Interviewer: The target is a bacterial polymerase nucleotidyl transferase domain-containing protein: MSVEEIKQSIAPILERNDVSFAGVFGSSARGENQPDSDLDLLVRFDTPKGLFALAGLQRELAERLRRDVDLVTEGALHPLMKPKVMRDLKVIYGE

The starting antibody Fv, numbered sequentially along each chain, is: VH: EVQLVESGGGLVKPGGSLKLSCAASGFTKNWGYMSWVRQTPEKRLEWVAMISSSGRQTYYPDSVKGRFTISRDNAKNTLYLQMSSLRSEDTAMYYCARLDSYSLRVYWGQGTLVTVSS VL: DIQMTQSPASQSASLGESVTITCLASQTISDDLAWYQQKPGKSPQLLIYAADKLADGVPSRFSGSGSGTKFSFKISSLQAEDFVSYYCQQNLFLPYTFGGGTKLEIK

Computed backbone of the complex, before any changes:
Amino acid sequence: MSVEEIKQSIAPILERNDVSFAGVFGSSARGENQPDSDLDLLVRFDTPKGLFALAGLQRELAERLRRDVDLVTEGALHPLMKPKVMRDLKVIYGE
Amino acid sequence: EVQLVESGGGLVKPGGSLKLSCAASGFTKNWGYMSWVRQTPEKRLEWVAMISSSGRQTYYPDSVKGRFTISRDNAKNTLYLQMSSLRSEDTAMYYCARLDSYSLRVYWGQGTLVTVSS
Amino acid sequence: DIQMTQSPASQSASLGESVTITCLASQTISDDLAWYQQKPGKSPQLLIYAADKLADGVPSRFSGSGSGTKFSFKISSLQAEDFVSYYCQQNLFLPYTFGGGTKLEIK
């Protein structure tokens, strides 16, 4: 599934879960992923989301895409990893 | 059968170090956050670390930040907690916990005891 | 950090009675509040998440309510196995924090 196909498939899910921004990074963004690898998705929310809400979003995305999703927020990125993530980032939702 | 088993606890002097392990089995997917939660002798529960499924995100309260490091090896289905500069207030039963994104169940291990004493 | 004030610290009750336990948050946590049960010598087990949603397999005699800063947990028609300890936890803002616990004793 291409980055463009991912964008079209999950946009409704992101919208109803108050996601203001999403981008694909890691091996999927570089085209190096295998079919069963986790999708690395960076997200930002309009309002804070609790642990169980995040788990629910992760499950909904994984079911739609039929693959594991590693859901990452900007505030949760280790500072040493942030430049690498942003370098690889392909924005798929919001700005 | 889903199972989490902690190991590596023991008696250590203040200022010492220990590495805890949590072996996971019976999970079909390596999804969801995993955590270390400790219970003090006074029975207070304290969340002390959390890690994302990829291992790229880690979270700590100020009480342990800089002293504890959570990590995971997904090939071995094992979660770790490296503890250093241990203090008497770190004495607790340490539990490994996993929130399964599919069932929304929280799985716990049996705990491993860490005692920090002179 | 969000302080969770859980009361009472201990409660005595008889079989078949109902009990209510409360948790107060030092700031709003929406409905991001969980309730755990802990039997002696065992790890905690999730009973309720999102303030009022029963975890899978949890008997309907357990219920939760509340939002914002004040939350209640009720056990209706107490069974012998219910005389154990209970904890609330907020899980909206890191660090996630627990209430001080309530020990329920049979009398």

Designer: All structures and binding outcomes here are computed predictions, not measurements.

Interviewer: The first step makes heavy-chain Y102R with light-chain Y49Q and L92F. On the target, the old residues touch Arg59 and Glu63, Phe52, and Pro48 and Lys49, respectively. Does the variant gain or lose affinity?

Designer: It loses predicted affinity, so the starting design remains the incumbent. Both light-chain positions keep their partners. Heavy-chain Arg102 forms a salt bridge with target Glu63 but sits near Arg59, where repulsion may outweigh that benefit.

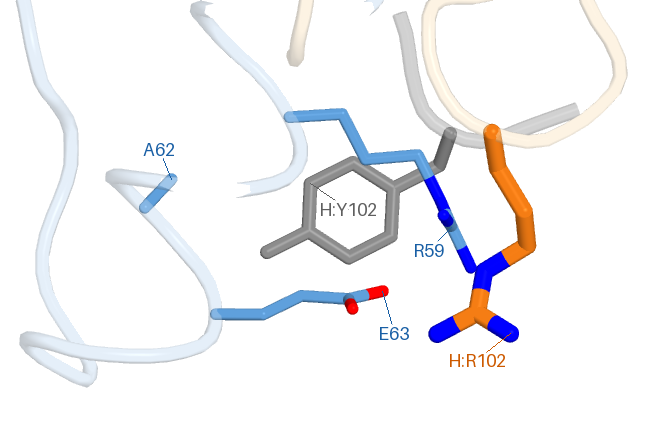
Heavy-chain Y102R near target Arg59 and Glu63, with the old side chain gray, the new one orange and target residues blue. Throughout, dashed lines are the polar contacts of just the one model drawn; some don't hold up in repeat predictions, and the text doesn't count them.

Interviewer: Next come heavy-chain Y33F and light-chain Y49E and F93L. Heavy-chain Tyr33 touches target Leu51 and hydrogen-bonds to the Leu71 backbone; the others touch target Phe52 and Pro48. Good idea or bad?

Designer: Neither, really. Predicted binding holds steady, and the incumbent stays. Heavy-chain Phe33 gives up the hydrogen bond but adds target Leu54, perhaps a fair trade. Light-chain Glu49 still meets Phe52, while Leu93 lets go of Pro48.

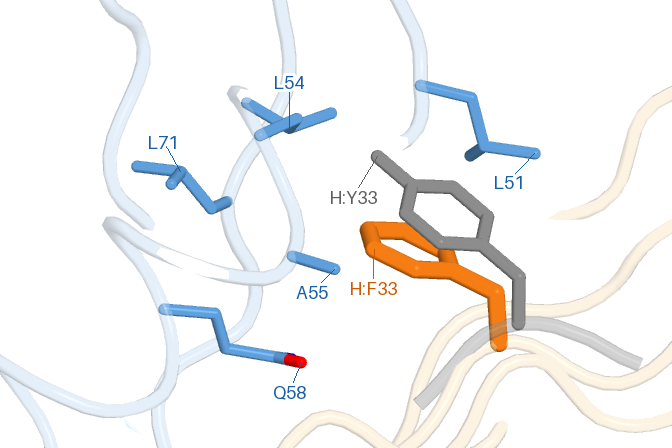
Heavy-chain Y33F with target Leu51, Leu54 and Leu71.

Interviewer: Take heavy-chain N30Y, G32F and S54R with light-chain N91D. Heavy-chain Asn30 and Gly32 only graze the target, and Ser54 hydrogen-bonds to its Asp70. Light-chain Asn91 holds target Leu51 and Phe52. Would the binder lose grip?

Designer: No, its modelled grip tightens, and this becomes the incumbent. Heavy-chain Phe32 lies against target Leu51, Leu54, Ala55 and Gln58. Tyr30 takes over target Ala62 and Asp68 from its neighbour Trp31, and heavy-chain Arg54 forms salt bridges with target Asp38 and Asp40. Light-chain Asp91 keeps the old contacts. Covering the largely nonpolar helix face plausibly helps, though no swap is isolated.

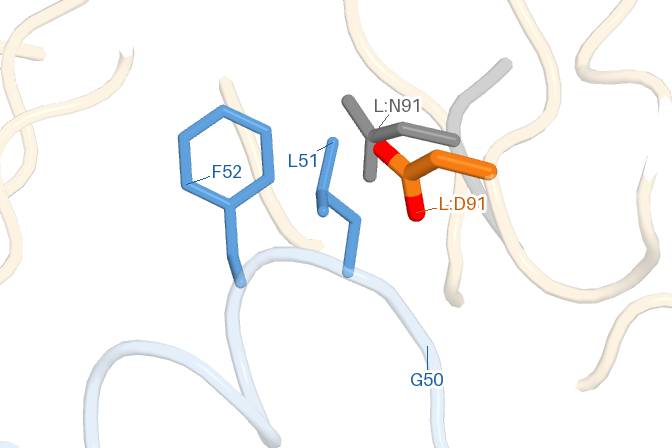
Light-chain N91D with target Gly50, Leu51 and Phe52.

Interviewer: Now heavy-chain Y30F and L99Y, with light-chain D32P and Y49R. Heavy-chain Tyr30 touches target Ala62 and Asp68, and Leu99 touches target Leu51, Phe52 and Ala55. The light-chain pair meet target Gly50 and Phe52. Is this a worse binder?

Designer: Yes, it is predicted to bind far worse. Heavy-chain Tyr99 loses target Ala55, and heavy-chain Arg56 loses contacts including its salt bridge to target Asp70. The bulky ring or the rigid proline may shift how the antibody sits.

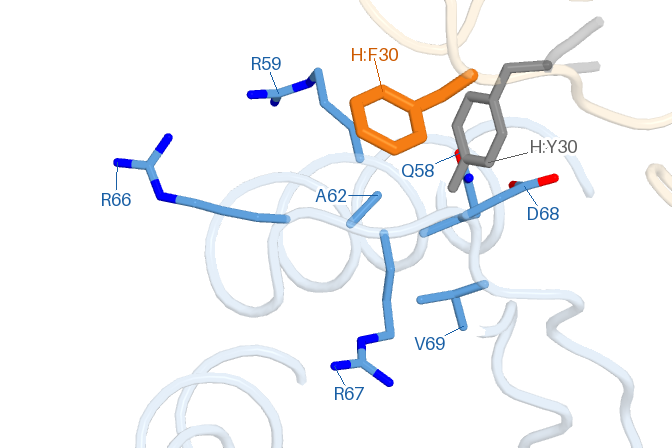
Heavy-chain Y30F with target Ala62, Arg67 and Asp68.

Interviewer: Heavy-chain R56F alone replaces an arginine that pairs with target Asp40 and Asp70 and rests against Phe25 and Met81. Is it stronger than the incumbent?

Designer: No, it is predicted to be equivalent and isn't kept. The ring retains target Phe25 and Met81, and the backbone hydrogen bond to His78 survives. The salt bridges appear dispensable, perhaps because nonpolar packing compensates.

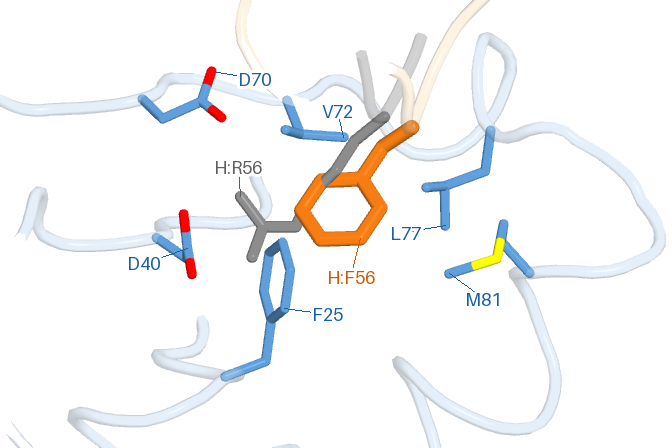
Heavy-chain R56F with target Phe25, Asp40, Asp70 and Met81.

Interviewer: This step combines R56F with M34S and S52G, all heavy-chain. Met34 has no lasting target contact, and Ser52 just brushes target Asp70. Is affinity gained or lost?

Designer: Predicted affinity is gained, and all three swaps carry forward. Heavy-chain Phe56 now reaches target Val85 as well as Phe25 and Met81. Neither Ser34 nor Gly52 holds the target, yet R56F alone is neutral, so at least one seems to matter, possibly by letting the loops settle differently.

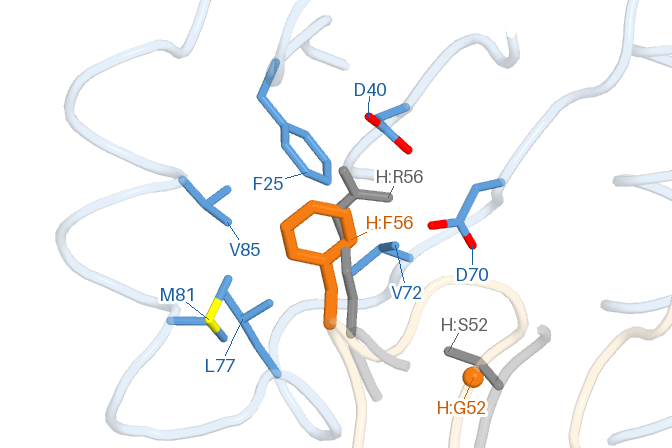
Heavy-chain R56F and S52G with target Phe25, Asp70, Met81 and Val85.

Interviewer: Consider heavy-chain Q57G and Y102Q with light-chain D91V. Heavy-chain Gln57 hydrogen-bonds to target Leu71 and Thr73 and touches Val72 and Ala76. The other two bond through their backbones to target Arg59 and Leu51. Good idea or bad?

Designer: Bad idea; predicted binding drops. Both of those backbone bonds survive, but heavy-chain Gly57 merely skims target Ala76. Losing glutamine's hydrogen bonds along the target strand is the likeliest cost.

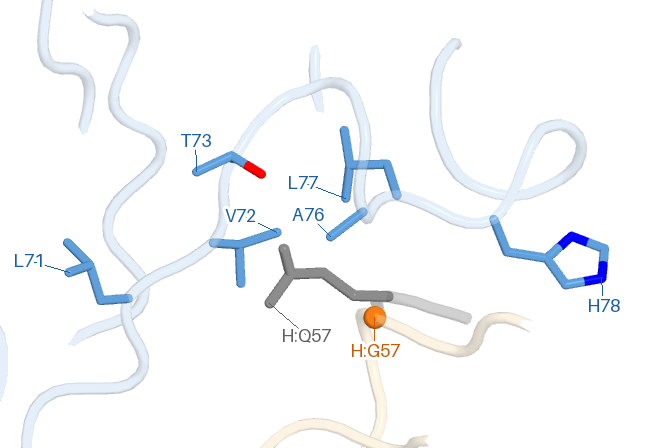
Heavy-chain Q57G with target Leu71, Val72, Thr73 and Ala76.

Interviewer: What about heavy-chain Y30F and R54S with light-chain D91N? On the target, the old residues touch Asp68; Asp38, Asp40 and Asp70; and Leu51 and Phe52, respectively. Would the grip loosen?

Designer: No, the computed grip stays about the same, and the incumbent stands. Heavy-chain Ser54 trades the salt bridges for a hydrogen bond to target Asp70, while Phe30 spreads onto target Asp38, Gln58 and Val69. Two swaps from the third step are undone here, which points toward the rings at heavy-chain 30 and 32 as the source of that gain.

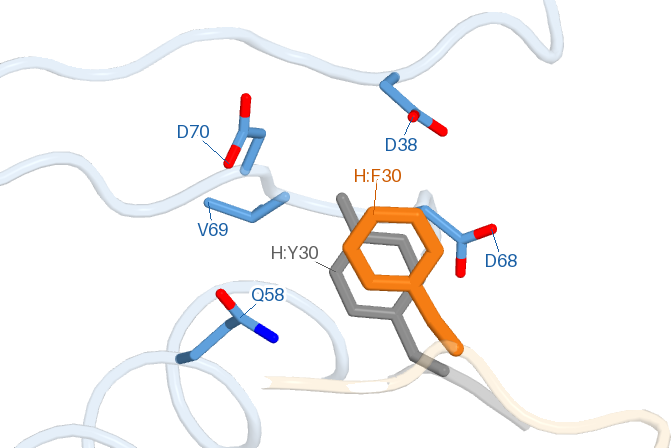
Heavy-chain Y30F with target Asp38, Gln58, Asp68 and Val69.

Interviewer: Next are heavy-chain F32H and light-chain Y49D and Y96S. Heavy-chain Phe32 covers the target helix from Leu51 to Gln58, and the tyrosines touch target Phe52 and Leu51. Does this bind worse?

Designer: Yes, far worse in the prediction. Heavy-chain His32 and light-chain Ser96 both disengage, while light-chain Asp49 stays against target Phe52. Smaller, more polar side chains probably leave the greasy patch around target Leu51 poorly covered.

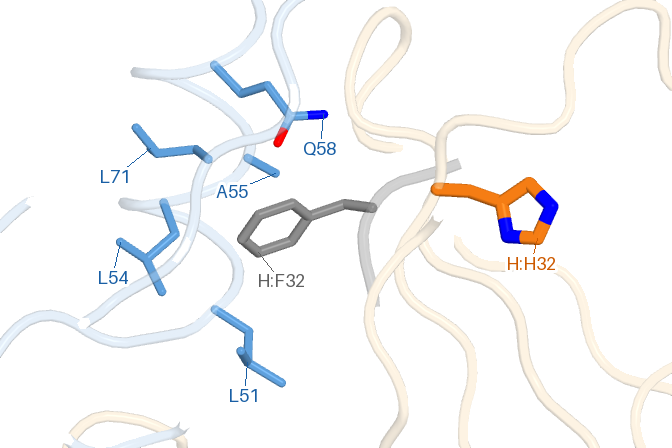
Heavy-chain F32H with target Leu51, Leu54, Ala55 and Gln58.

Interviewer: Heavy-chain V106P changes a CDR-H3 residue that touches target Phe52. Is that a stronger binder?

Designer: Yes, it is predicted to be stronger and becomes the incumbent. Pro106 itself makes no stable target contact, so direct packing doesn't explain it. Elsewhere, heavy-chain Tyr30 gains a hydrogen bond to target Asp38 and Tyr102 reaches target Ala62, though some packing on Ala55 goes. Proline restricts the backbone and may favor a useful loop shape.

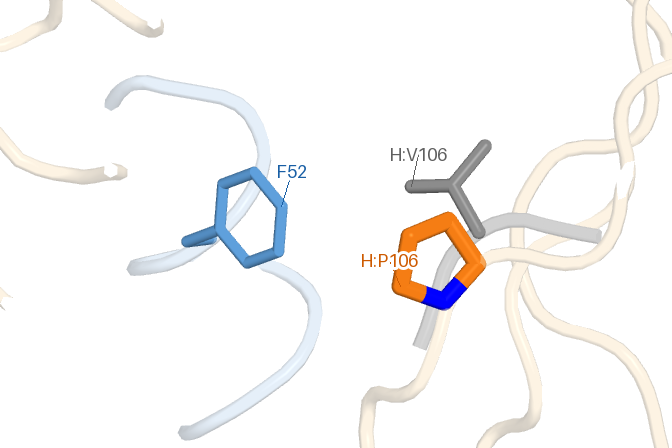
Heavy-chain V106P with target Phe52.

Interviewer: Now heavy-chain F32Y, R54N and Y102H, with light-chain Y96W. In order, the old residues meet the target's Leu51 helix; its Asp38, Asp40 and Asp70; its Arg59, Ala62 and Asp68; and Leu51 again. Does affinity rise or fall?

Designer: Predicted affinity falls. Heavy-chain Tyr32 and light-chain Trp96 keep their partners. However, heavy-chain Asn54 replaces the salt bridges with a hydrogen bond to target Asp40, His102 loses target Ala62 and Asp68, and Tyr30 leaves target Asp38. The cost may be spread among these changes.

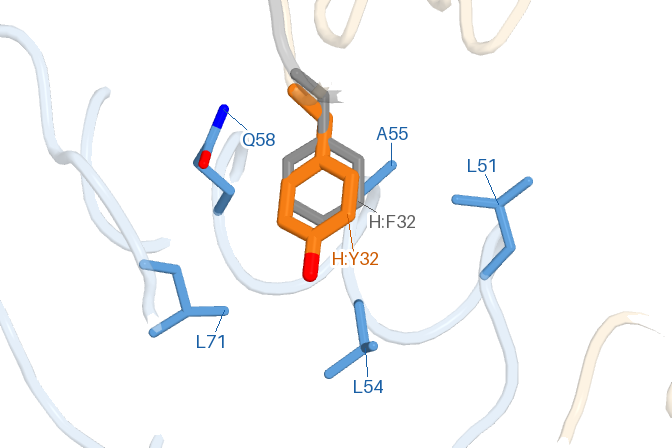
Heavy-chain F32Y with target Leu51, Leu54, Ala55 and Gln58.

Interviewer: Heavy-chain L99F and S101F come with light-chain Y49R. Leu99 touches target Leu51, Ser101 hydrogen-bonds to target Gln58, and Tyr49 touches target Phe52. Good idea or bad?

Designer: Bad idea; modelled binding drops. The new rings add packing on target Phe52, Ala55 and Arg59, but the serine's hydrogen bond goes, as does heavy-chain Tyr30's hold on target Asp38 and Val69. Extra bulk in CDR-H3 may disturb the neighbouring loop, though the arginine could also contribute.

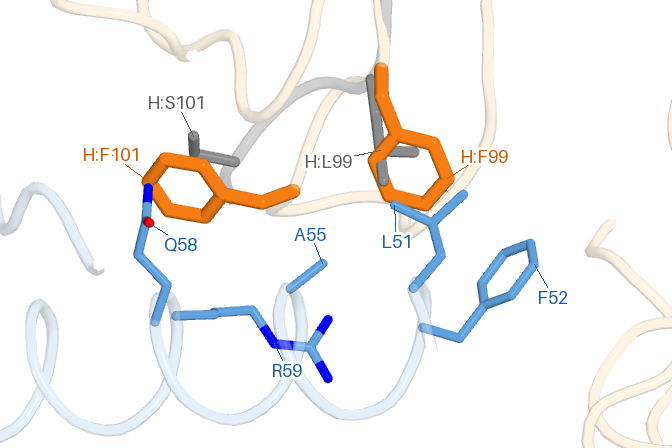
Heavy-chain L99F and S101F with target Leu51, Phe52, Ala55, Gln58 and Arg59.

Interviewer: Heavy-chain F32L alone replaces the ring lying on target Leu51, Leu54, Ala55 and Gln58. Would it lose grip?

Designer: Yes, its grip is expected to loosen. Leucine keeps target Leu54 and Gln58 but misses Leu51 and Ala55, and heavy-chain Tyr30 slips off target Asp38 and Asp68. Being hydrophobic seems insufficient here; the site apparently needs the ring's breadth too.

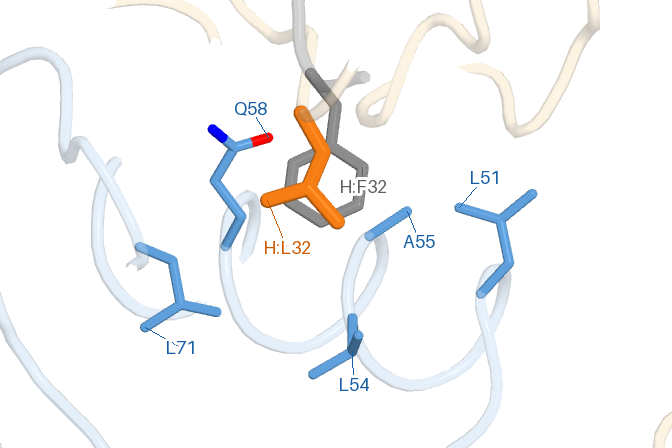
Heavy-chain F32L with target Leu51, Leu54, Ala55 and Gln58.

Interviewer: Take heavy-chain Y30N, Y33L and Q57T with light-chain D91T. On the target, these positions hold Asp38, Asp68 and Val69; Leu51 and Leu54; the strand around Thr73; and Leu51, respectively. Is the result a worse binder?

Designer: Yes, it is predicted to bind worse. Heavy-chain Asn30 hardly reaches the target, Leu33 loses target Leu54, and Thr57 keeps glutamine's packing without its hydrogen bonds. Light-chain Thr91 retains only the backbone bond. The shorter heavy-chain side chains probably lack the reach.

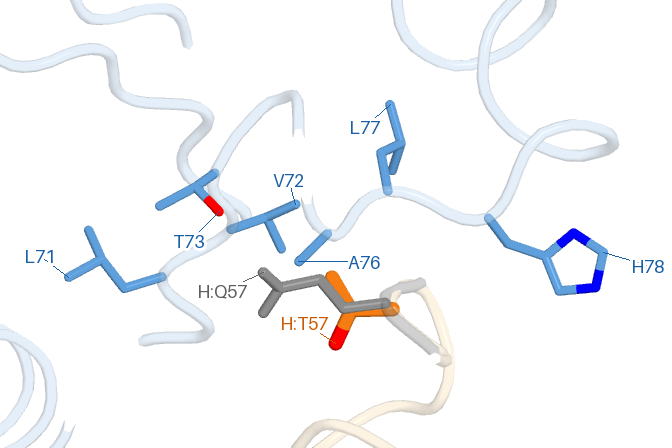
Heavy-chain Q57T with target Leu71, Val72, Thr73 and Ala76.

Interviewer: Next is heavy-chain F56W with light-chain D91Q, L92E and F93V. Phe56 sits on target Phe25, Met81 and Val85, and the light-chain trio covers target Leu51, Lys49 and Pro48. Is it stronger?

Designer: No, the prediction is about equal, so the incumbent stays. Heavy-chain Trp56 keeps that packing and hydrogen-bonds to target Asp40, but loses the backbone bond to His78. Light-chain Glu92 loses target Lys49 and Val93 disengages, suggesting this edge is tolerant, unless the tryptophan compensates.

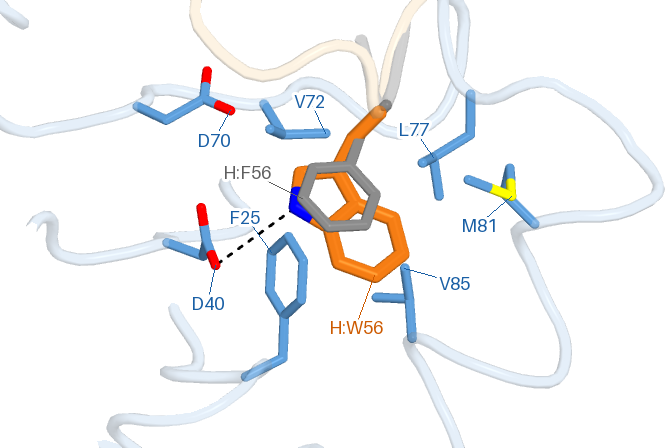
Heavy-chain F56W with target Phe25, Asp40, Met81 and Val85.

Interviewer: Now heavy-chain Y33D and R54I, with light-chain D32Q and Y96N. Both tyrosines touch target Leu51, Arg54 pairs with target Asp38 and Asp40, and Asp32 grazes target Gly50. Does it gain or lose affinity?

Designer: It loses a great deal of predicted affinity. Heavy-chain Asp33 and light-chain Asn96 scarcely reach target Leu51, and heavy-chain Ile54 rests on target Asp70 and Val72 without salt bridges. Replacing rings with small polar groups around that leucine is again a likely cause.

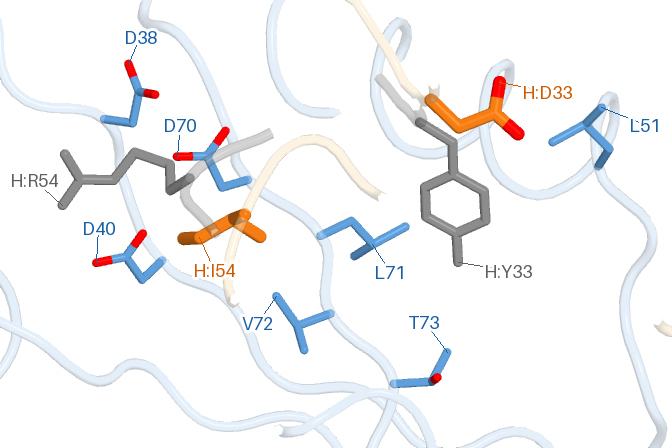
Heavy-chain R54I and Y33D with target Asp38, Asp40, Leu51 and Asp70.

Interviewer: Consider heavy-chain F32Y, Y33F and R54S with light-chain D91T. Arg54 faces the target's aspartates, and the other three all touch its Leu51. Good idea or bad?

Designer: Bad idea; computed binding drops. Heavy-chain Tyr32 keeps the helix contacts, but Phe33 loses target Leu54, Ser54 lacks the salt bridges, and Tyr30 leaves target Asp38. Y33F and R54S each appear in neutral steps, whereas F32Y and D91T appear only in losing ones. That makes the latter pair suspects, though neither is isolated.

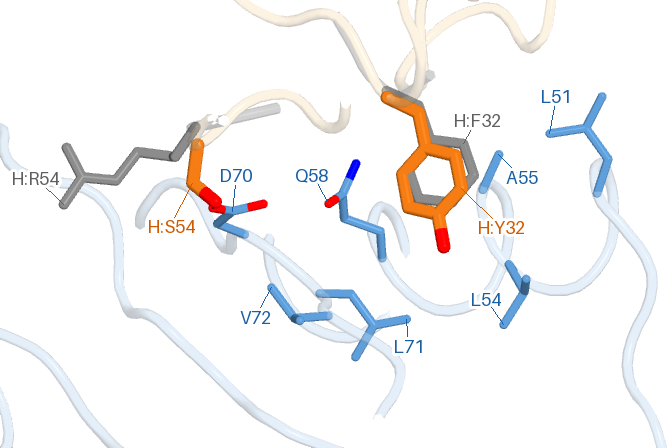
Heavy-chain F32Y and R54S with target Leu51, Leu54, Gln58 and Asp70.

Interviewer: Which design comes out best?

Designer: The incumbent from the tenth step, predicted to bind far better than the start. It carries heavy-chain N30Y, G32F, M34S, S52G, S54R, R56F and V106P, plus light-chain N91D.

Its sequence is: VH: EVQLVESGGGLVKPGGSLKLSCAASGFTKYWFYSSWVRQTPEKRLEWVAMIGSRGFQTYYPDSVKGRFTISRDNAKNTLYLQMSSLRSEDTAMYYCARLDSYSLRPYWGQGTLVTVSS VL: DIQMTQSPASQSASLGESVTITCLASQTISDDLAWYQQKPGKSPQLLIYAADKLADGVPSRFSGSGSGTKFSFKISSLQAEDFVSYYCQQDLFLPYTFGGGTKLEIK

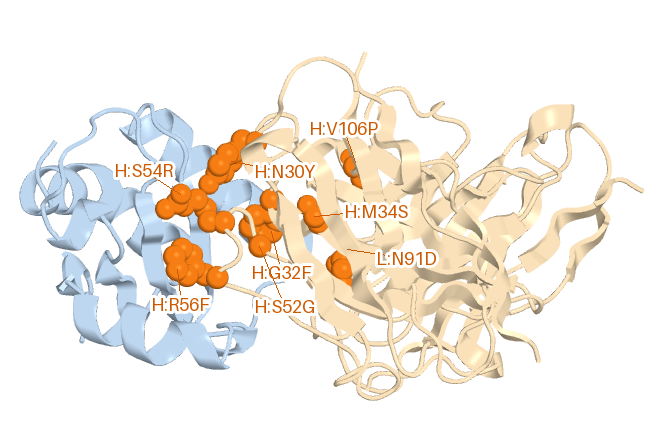
The final complex, with the target pale blue, the binder pale orange and side chains that differ from the start as orange spheres.

Interviewer: What does this target want from a binder?

Designer: The predictions favor broad nonpolar cover on the target helix around Leu51. Phenylalanine at heavy-chain 32 has the clearest support, backed by rings at heavy-chain 33 and light-chain 96 and by heavy-chain Leu99. Light-chain 91 bonds to target Leu51 through its backbone and accepts several side chains.

Elsewhere on the heavy chain, they favor a ring at 30 beside target Asp38 and Asp68, Gln57 for hydrogen bonds to the target strand, and Tyr102 near target Arg59. A ring at 56 suits target Phe25, Met81 and Val85 when accompanied by heavy-chain Ser34 and Gly52, and Pro106 seems to help indirectly. Heavy-chain Arg54 complements the target's aspartates but looks replaceable.

They argue against small or polar replacements for the rings around target Leu51, shortening heavy-chain Gln57, and adding bulk at heavy-chain 99, although most of those warnings rest on combined swaps.